The target is a fibronectin type-III domain-containing protein from Bacteroides.

Target sequence: MKLNKWLSILMVNCSLLIGFTACDDDDNDSHELSLGAPVLTEIAAPTAIATSDVMVSQQDLDEGTIRVMAYGFCYDISKNPTIYSATVKTLPENGKMEATLTDLADNTVYYVRAFATLYPNGVVYSPEVEVTIGTIAPEPEPETPAE

Starting minibinder sequence: PSPAEEMAEALFNFFRSRGAEDNEELYRLTYEMLYEAETDEEFEEALDRFSRAAMKVFSYDDFASFLAILEMFLGEENYEYFRRLYREKKALNQ

Structure prediction before any mutation:
Amino acid sequence: MKLNKWLSILMVNCSLLIGFTACDDDDNDSHELSLGAPVLTEIAAPTAIATSDVMVSQQDLDEGTIRVMAYGFCYDISKNPTIYSATVKTLPENGKMEATLTDLADNTVYYVRAFATLYPNGVVYSPEVEVTIGTIAPEPEPETPAE
Amino acid sequence: PSPAEEMAEALFNFFRSRGAEDNEELYRLTYEMLYEAETDEEFEEALDRFSRAAMKVFSYDDFASFLAILEMFLGEENYEYFRRLYREKKALNQ
Repeated sequence: MKLNKWLSILMVNCSLLIGFTACDDDDNDSHELSLGAPVLTEIAAPTAIATSDVMVSQQDLDEGTIRVMAYGFCYDISKNPTIYSATVKTLPENGKMEATLTDLADNTVYYVRAFATLYPNGVVYSPEVEVTIGTIAPEPEPETPAE
Repeated sequence: PSPAEEMAEALFNFFRSRGAEDNEELYRLTYEMLYEAETDEEFEEALDRFSRAAMKVFSYDDFASFLAILEMFLGEENYEYFRRLYREKKALNQ
């Protein structure tokens, strides 16, 4: 078998991901990380500040029961942005994370989610929020509000 | 455990956690990629077959998580490949 390139890649990355001691111990317990809906402030194209609560046990982080590879925010003009949309990475402090979103177009509606990439479980997302950058009026609604 | 075994375990856990535990094709494609490929070219071809099968199975968010797991094992230098697959998934949902 001659897997020179890919075998080397796997050996290096597995060493970095796993450390040779701990990663098989996540059996049945619901060790959870959750993220609060982003709150957007200081909204002024081309930037806004996003803040989200990070709810996770410090013990789980310290013991490696939960391994977070990245934290941040993702955003797009389409609903359901992912880590492969526009992203900004940050680190939580005192149970909150904050970052400046960049390259925001004026007069544009964006959708924003907080994310945390967990090894090996995948990505956790917050609830999505809609934010208007600038002053565009909402599209007129055909329905009338209740009187 | 070998690097292949570690990657397979992570992927199998992902399939179970996202409701794909009954999809025999995904397990078979994982095995073909990690245990049957004999050259770098065979690995790349098997990776592509596997990723495209996963594209049909997983939701938008779950497919992004699937790609993130692949990137953890296959390295950041492959980011543009994974981003291209994500864009294809996004276009299919349009």

All structures and effects on binding described here come from computation, not from measurement.

Are the binder replacements Glu6Asn and Arg18Tyr predicted to impair binding? Yes, severely. In the first helix, Glu6 rests against target Ile18, and Arg18 hydrogen-bonds to the backbone of target Asn121. The candidate has no reliable placement on the target, so neither replacement can be singled out. The starting design remains the baseline, the best so far on which each candidate is built.

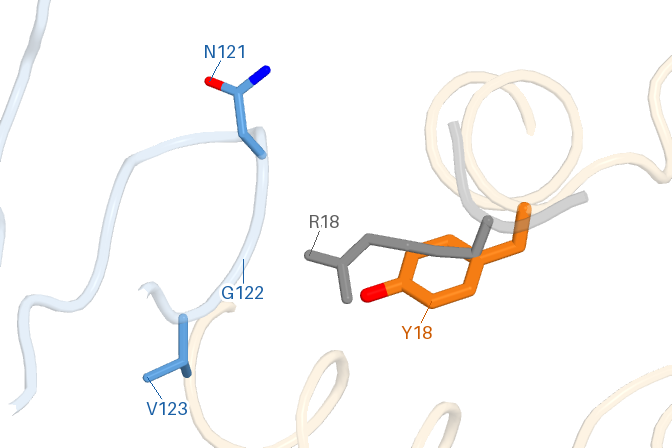
Arg18Tyr overlaid on the baseline pose, with the old side chain gray, the new one orange and target Asn121, Gly122 and Val123 blue. Here and below, any dashes link polar atoms that lie close in one sampled model; the text goes by what most predictions agree on, which may be fewer bonds.

Would Glu71Lys with Phe73Leu make predicted binding worse or better? Far worse. In the fourth helix, Glu71 hydrogen-bonds to target Tyr84, while Phe73 lies among target Leu10, Cys14, Leu17 and Tyr119. Reversing the charge or shrinking the hydrophobic side chain could each be costly, but no dependable complex emerges to examine.

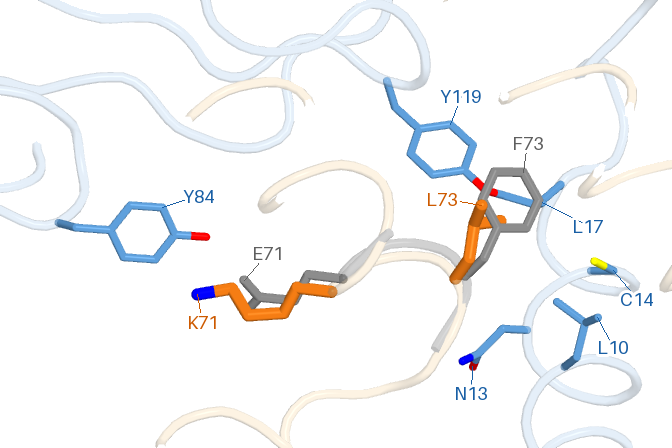
Glu71Lys and Phe73Leu, with target Leu10, Cys14, Leu17, Tyr84 and Tyr119.

With Ala10Val, is the binder expected to become less sticky toward the target? No, much stickier in the prediction. Alanine in the first helix only grazes target Pro120, whereas valine sits against both Pro120 and Tyr119. Its branched side chain probably fills space beside these rings, outweighing the contacts lost between binder Tyr60 and target Asn80 and Thr82, and between binder Phe73 and target Cys14. This candidate becomes the baseline.

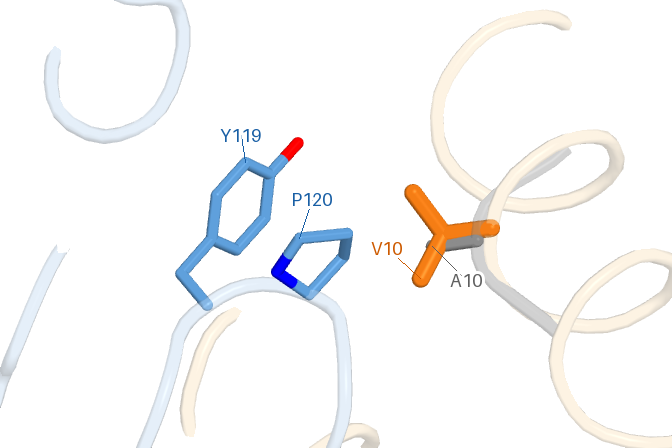
Ala10Val beside target Tyr119 and Pro120.

If we make Glu71Arg and Glu77Asp, do we lose predicted affinity? Yes, it falls sharply. Glu71 bonds to target Tyr84, while Glu77 in the fifth helix only brushes target Ile9. The candidate finds no convincing binding position. Both candidates with a positive charge at binder position 71 fare badly, which suggests a preference for glutamate, although neither tests it alone.

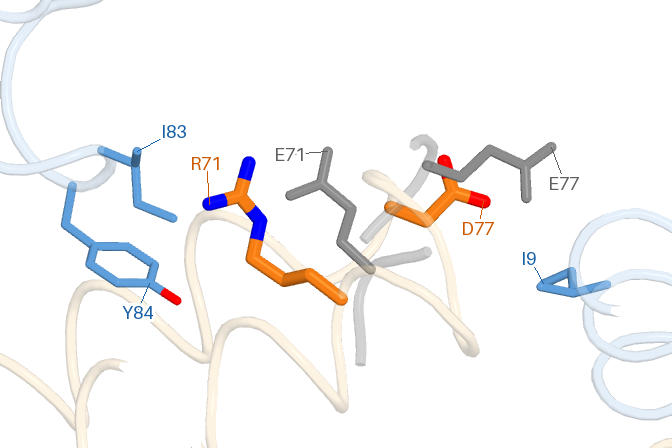
Glu71Arg and Glu77Asp, with target Ile9, Ile83 and Tyr84.

What is the expected effect of Glu6Ile with Ala68Phe? They are expected to diminish binding greatly. Ile6 touches target Cys14 and Ile18, as glutamate does. Phe68, in the fourth helix, keeps the backbone hydrogen bond to target Tyr84 and reaches target Met69, Ile83, Thr117 and Val123. Meanwhile binder Phe73 trades target Tyr119 for Cys14. The added bulk may disturb the neighboring fit; extra contacts alone do not make a better design.

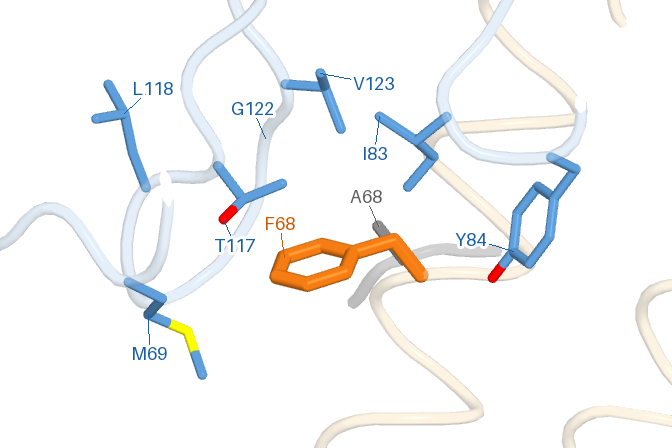
Ala68Phe among target Met69, Ile83, Tyr84, Thr117 and Val123.

Do Pro3Leu and Val10Phe impair modelled binding? Yes, heavily. Pro3, at the start of the first helix, nestles against target Leu10, Met11 and Cys14, and Val10 against target Tyr119 and Pro120. Both replacements add bulk and may crowd these sites, though the candidate's placement is too uncertain to show it.

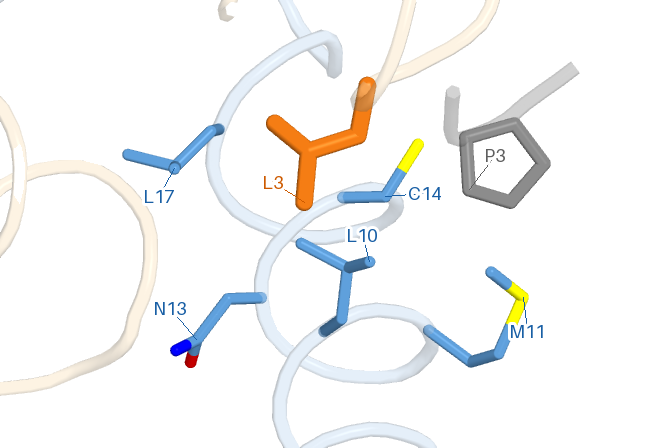
Pro3Leu near target Leu10, Met11 and Cys14.

Would Glu44Asp with Phe73Tyr make the modelled binder worse or better? Much worse. Glu44, in the third helix, forms a salt bridge with target Lys5 and a hydrogen bond with target Trp6, and the shorter aspartate might not reach them. Tyrosine brings a hydroxyl into the largely hydrophobic surroundings of binder Phe73. Without a trustworthy complex, both explanations stay open.

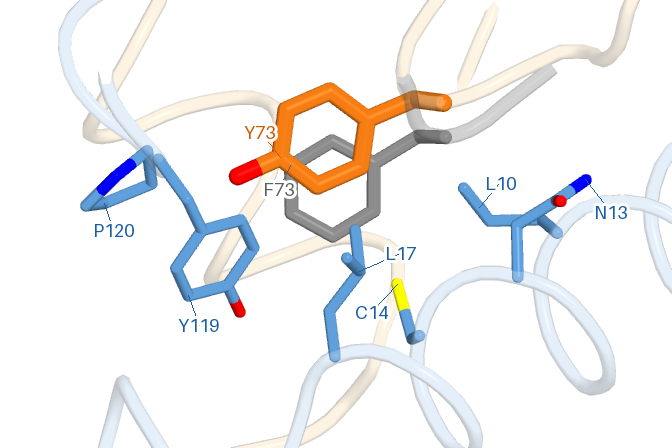
Phe73Tyr with target Leu10, Asn13, Leu17 and Tyr119.

With Ala64Met and Phe82Tyr, is the binder predicted to become less sticky? Yes, far less. Position 64 in the fourth helix still touches target Thr82 and Tyr84, and position 82 in the fifth still meets that same tyrosine. Only the contact between binder Met72 and target Met69 disappears. The contacts do not explain so large a drop.

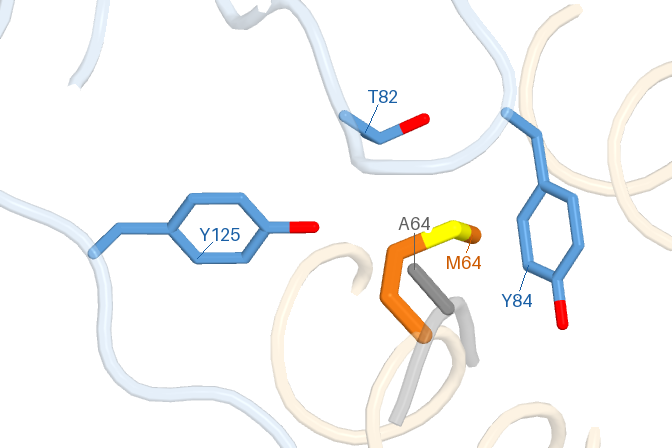
Ala64Met beside target Thr82, Tyr84 and Tyr125.

If we make Leu67Lys and Asn78Val, does computed affinity fall? Yes, steeply. Leu67 in the fourth helix lies against target Tyr84 and bonds to it through the backbone, while Asn78 in the fifth touches target Trp6. No reliable arrangement emerges for the candidate. Burying a charge beside target Tyr84 is a plausible cost, but this pair cannot establish it.

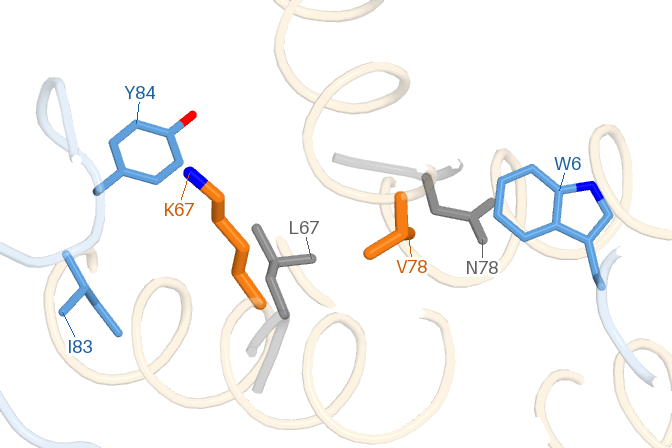
Leu67Lys and Asn78Val, with target Trp6, Ile83 and Tyr84.

In short, what should we expect from Met72Tyr with Phe73His? Greatly diminished binding is predicted. In the fourth helix, Tyr72 keeps methionine's contacts with target Leu17, Met69 and Tyr119 and adds hydrogen bonds to target Arg67 and Asn13. His73 gains a hydrogen bond to target Tyr119 but gives up target Leu10 and Leu17. The new polar contacts apparently fail to compensate for altering this hydrophobic pair.

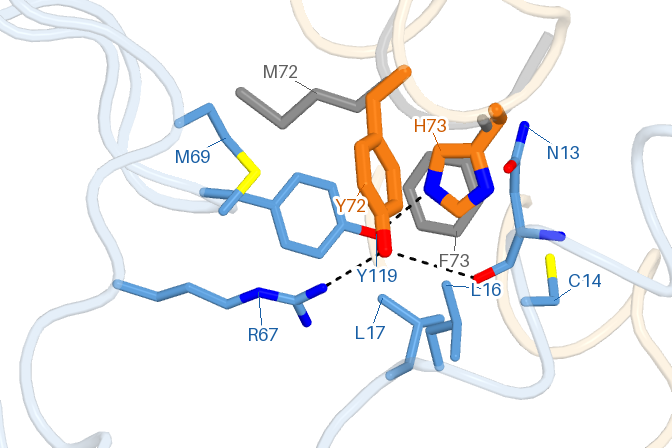
Met72Tyr and Phe73His, with target Asn13, Leu17, Arg67, Met69 and Tyr119.

Do Ser17Arg and Tyr86Asp impair predicted binding? No, they improve it. Ser17 in the first helix has no steady partner, and arginine only skims target Asp27 and Asn121. In the fifth helix, Asp86 keeps tyrosine's hydrogen bond to target Thr82 and its contact with target Tyr84, but no longer presses against Thr82. Binder Tyr60 regains target Asn80 and Thr82, binder Phe73 regains target Cys14, and binder Ala64 loses target Tyr84. A smaller residue at 86 may let the binder settle more comfortably. Both replacements enter the baseline.

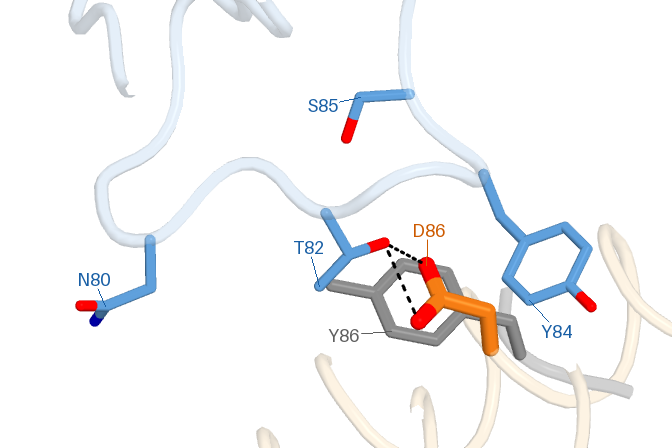
Tyr86Asp beside target Asn80, Thr82, Tyr84 and Ser85.

Would Glu77Leu with Phe82Trp make computed binding worse or better? Worse by a wide margin. In this baseline Glu77 leans on target Trp6 and Phe82 on target Tyr84. Leucine removes a charge, and tryptophan may be too large for its site, but the candidate cannot be placed with enough confidence to tell what matters.

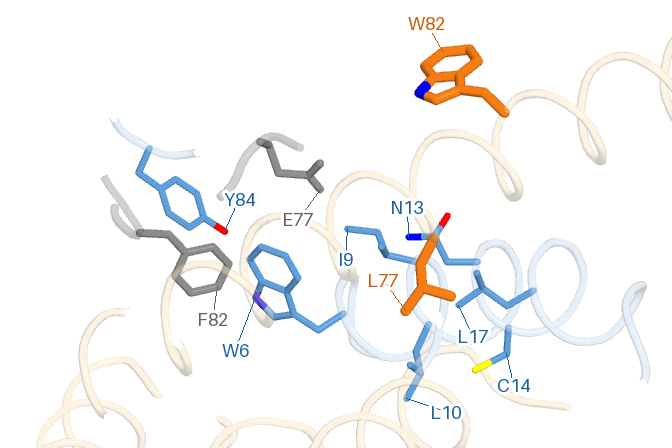
Glu77Leu and Phe82Trp overlaid on the baseline pose, with target Trp6, Ile9 and Tyr84.

With the reversions Val10Ala and Asp86Tyr, does the modelled binder become less sticky? Yes, much less. Ala10 retains target Pro120 but loses Tyr119, while Tyr86 adds a hydrogen bond to target Ser85. Some packing appears elsewhere, yet binder Arg18, Glu44 and Asp61 lose their respective links to target Asn121, Lys5 and Tyr125. The result fits the earlier gains with valine and aspartate, without separating their shares.

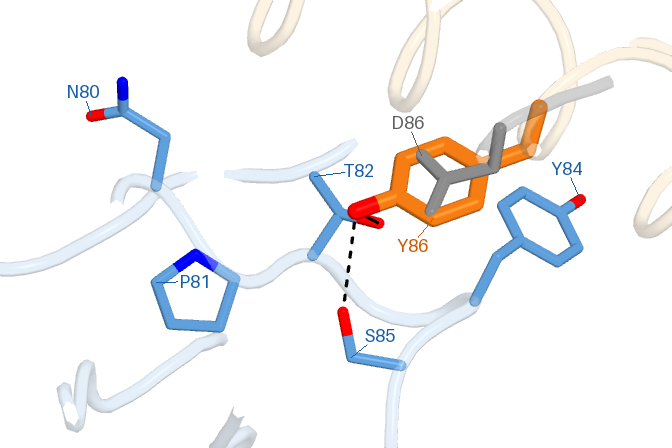
Asp86Tyr with target Thr82, Tyr84 and Ser85.

If we make Arg17Glu and Ile69Ala, do we lose predicted affinity? Yes, a great deal. Glu17 turns a glancing contact with target Asn121 into a hydrogen bond. Ile69, in the fourth helix, lightly touches target Pro120 and Gly122, and alanine reaches only the proline. Binder Val10 and Phe73 both lose target Tyr119, so isoleucine may support the packing around that ring. Glutamate could also be unwelcome near target Asp27.

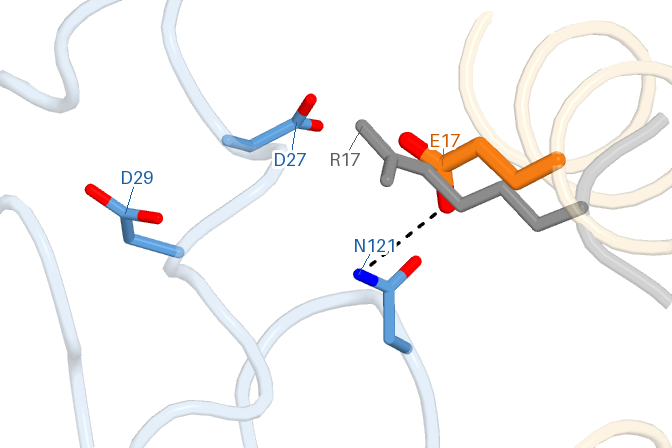
Arg17Glu near target Asp27, Asp29 and Asn121.

What is the expected effect of Arg17Ser alone? It is expected to leave binding about the same. Arginine's faint contacts with target Asp27 and Asn121 vanish, and serine makes no lasting ones. The earlier gain from Ser17Arg with Tyr86Asp therefore appears to come from the aspartate. The baseline keeps Arg17.

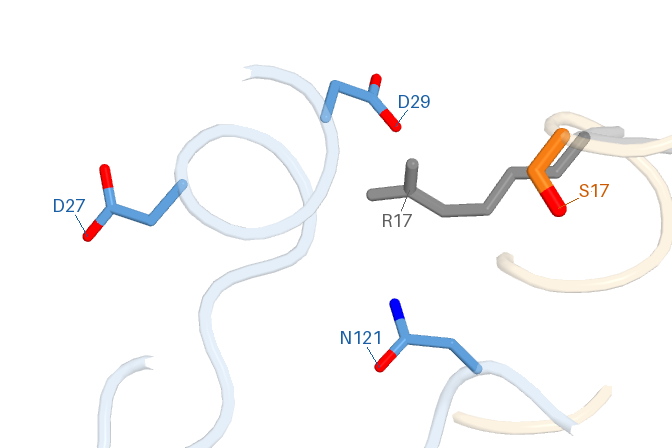
Arg17Ser near target Asp27, Asp29 and Asn121.

Are Phe73Tyr and Asp86Ile predicted to impair binding? Yes, they are. Tyr73 preserves phenylalanine's contacts and adds a hydrogen bond to target Tyr119. Ile86 still touches target Tyr84, but its nonpolar side chain cannot hydrogen-bond to target Thr82. Binder Val10 also loses target Tyr119, and binder Glu44 its salt bridge to target Lys5. These losses probably outweigh the new bond, though either replacement could be responsible.

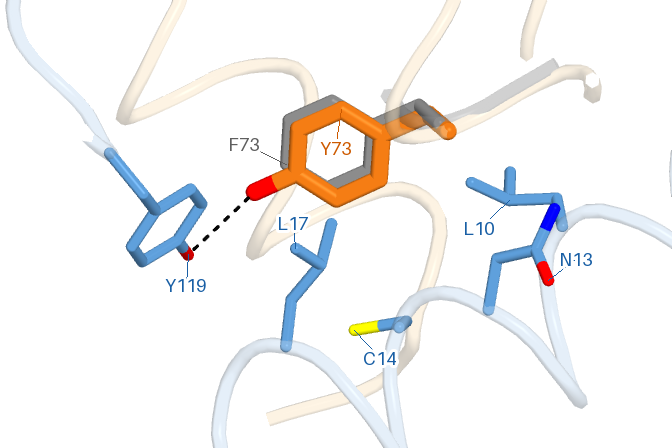
Phe73Tyr among target Leu10, Asn13, Cys14, Leu17 and Tyr119.

Would Tyr60Leu with Asn78Val make predicted binding worse or better? Better. Leu60, in the fourth helix, gives up tyrosine's contacts with target Asn80 and Thr82. Val78 stays against target Trp6, whose ring may suit a nonpolar neighbor better than asparagine. Binder Arg83 and Lys90 gain hydrogen bonds to target Ser85, while binder Glu44 loses its salt bridge to target Lys5. Neither replacement can claim the gain alone, but tolerance of Val78 here casts suspicion on its earlier partner, Leu67Lys. Leu60 and Val78 join the baseline.

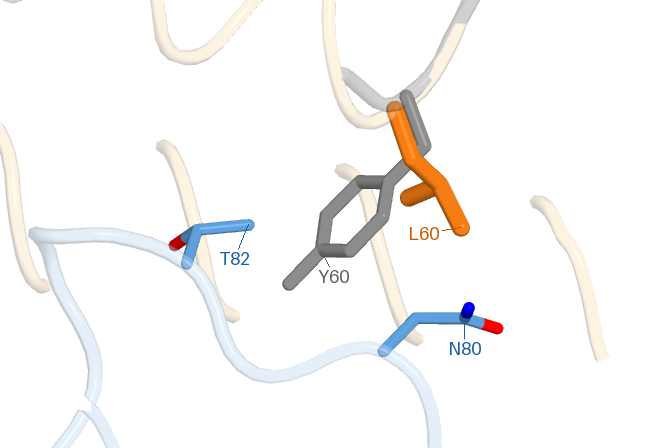
Tyr60Leu beside target Asn80 and Thr82.

With Met72Tyr alone, is the binder expected to become less sticky? Yes, far less. Met72 fits among target Leu17, Met69 and Tyr119, and the candidate has no dependable bound position. A flexible chain probably suits this site better than a rigid ring with a polar tip. That agrees with the poor result for Tyr72 alongside His73, even though that pair can be placed on the target.

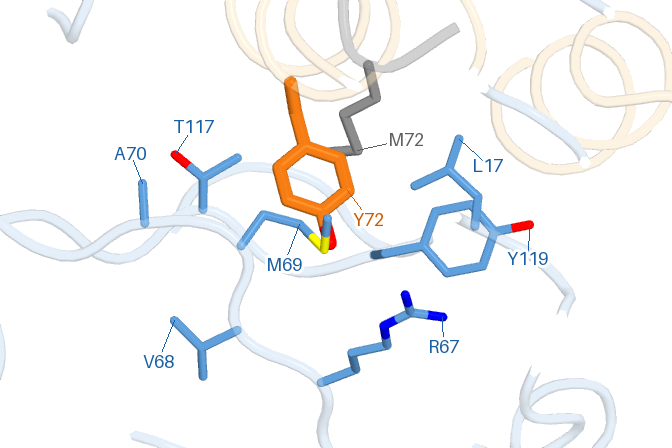
Met72Tyr overlaid on the baseline pose, with target Leu17, Arg67, Met69 and Tyr119.

The best design overall carries Ala10Val, Ser17Arg, Tyr60Leu, Asn78Val and Tyr86Asp. It is predicted to bind far better than the starting design, with a confidently modelled interface.

Final sequence: PSPAEEMAEVLFNFFRRRGAEDNEELYRLTYEMLYEAETDEEFEEALDRFSRAAMKVFSLDDFASFLAILEMFLGEEVYEYFRRLDREKKALNQ

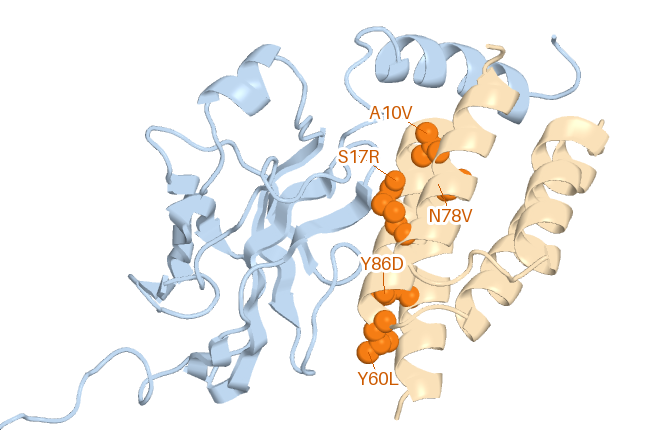
The whole final complex, with the target pale blue, the binder pale orange and side chains that differ from the start as orange spheres.

The predictions favor a closely fitted hydrophobic surface against target Leu10, Cys14, Leu17, Met69, Tyr119 and Pro120. On the binder, this means a small branched valine at 10, a flexible methionine at 72 and a phenylalanine at 73, with Pro3 also meeting the target helix. Single replacements support the choices at 10 and 72; the others rest on paired changes.

Around target Thr82, Tyr84 and Ser85, they favor binder Leu67, Tyr79 and Phe82 for packing, alanines at 64 and 68, and hydrogen bonds from Glu71, Arg83, Lys90 and a short aspartate at 86. Target Trp6 is met by binder Phe43, Glu44, Leu74, Glu77 and Val78, the last favored together with Leu60. Binder Asp61, Glu77 and Lys90 supply opposite charges for target Arg113, Lys5 and Asp76, respectively, while binder position 17 accepts serine or arginine.

The predictions argue against tyrosine at binder position 72 and, with the caution due to paired replacements, against positive charges at 67 or 71, polar rings or leucine at 73, and extra bulk at 3, 10, 64, 68 or 82. They favor preserving the packing around target Tyr119 over adding hydrogen bonds at its expense.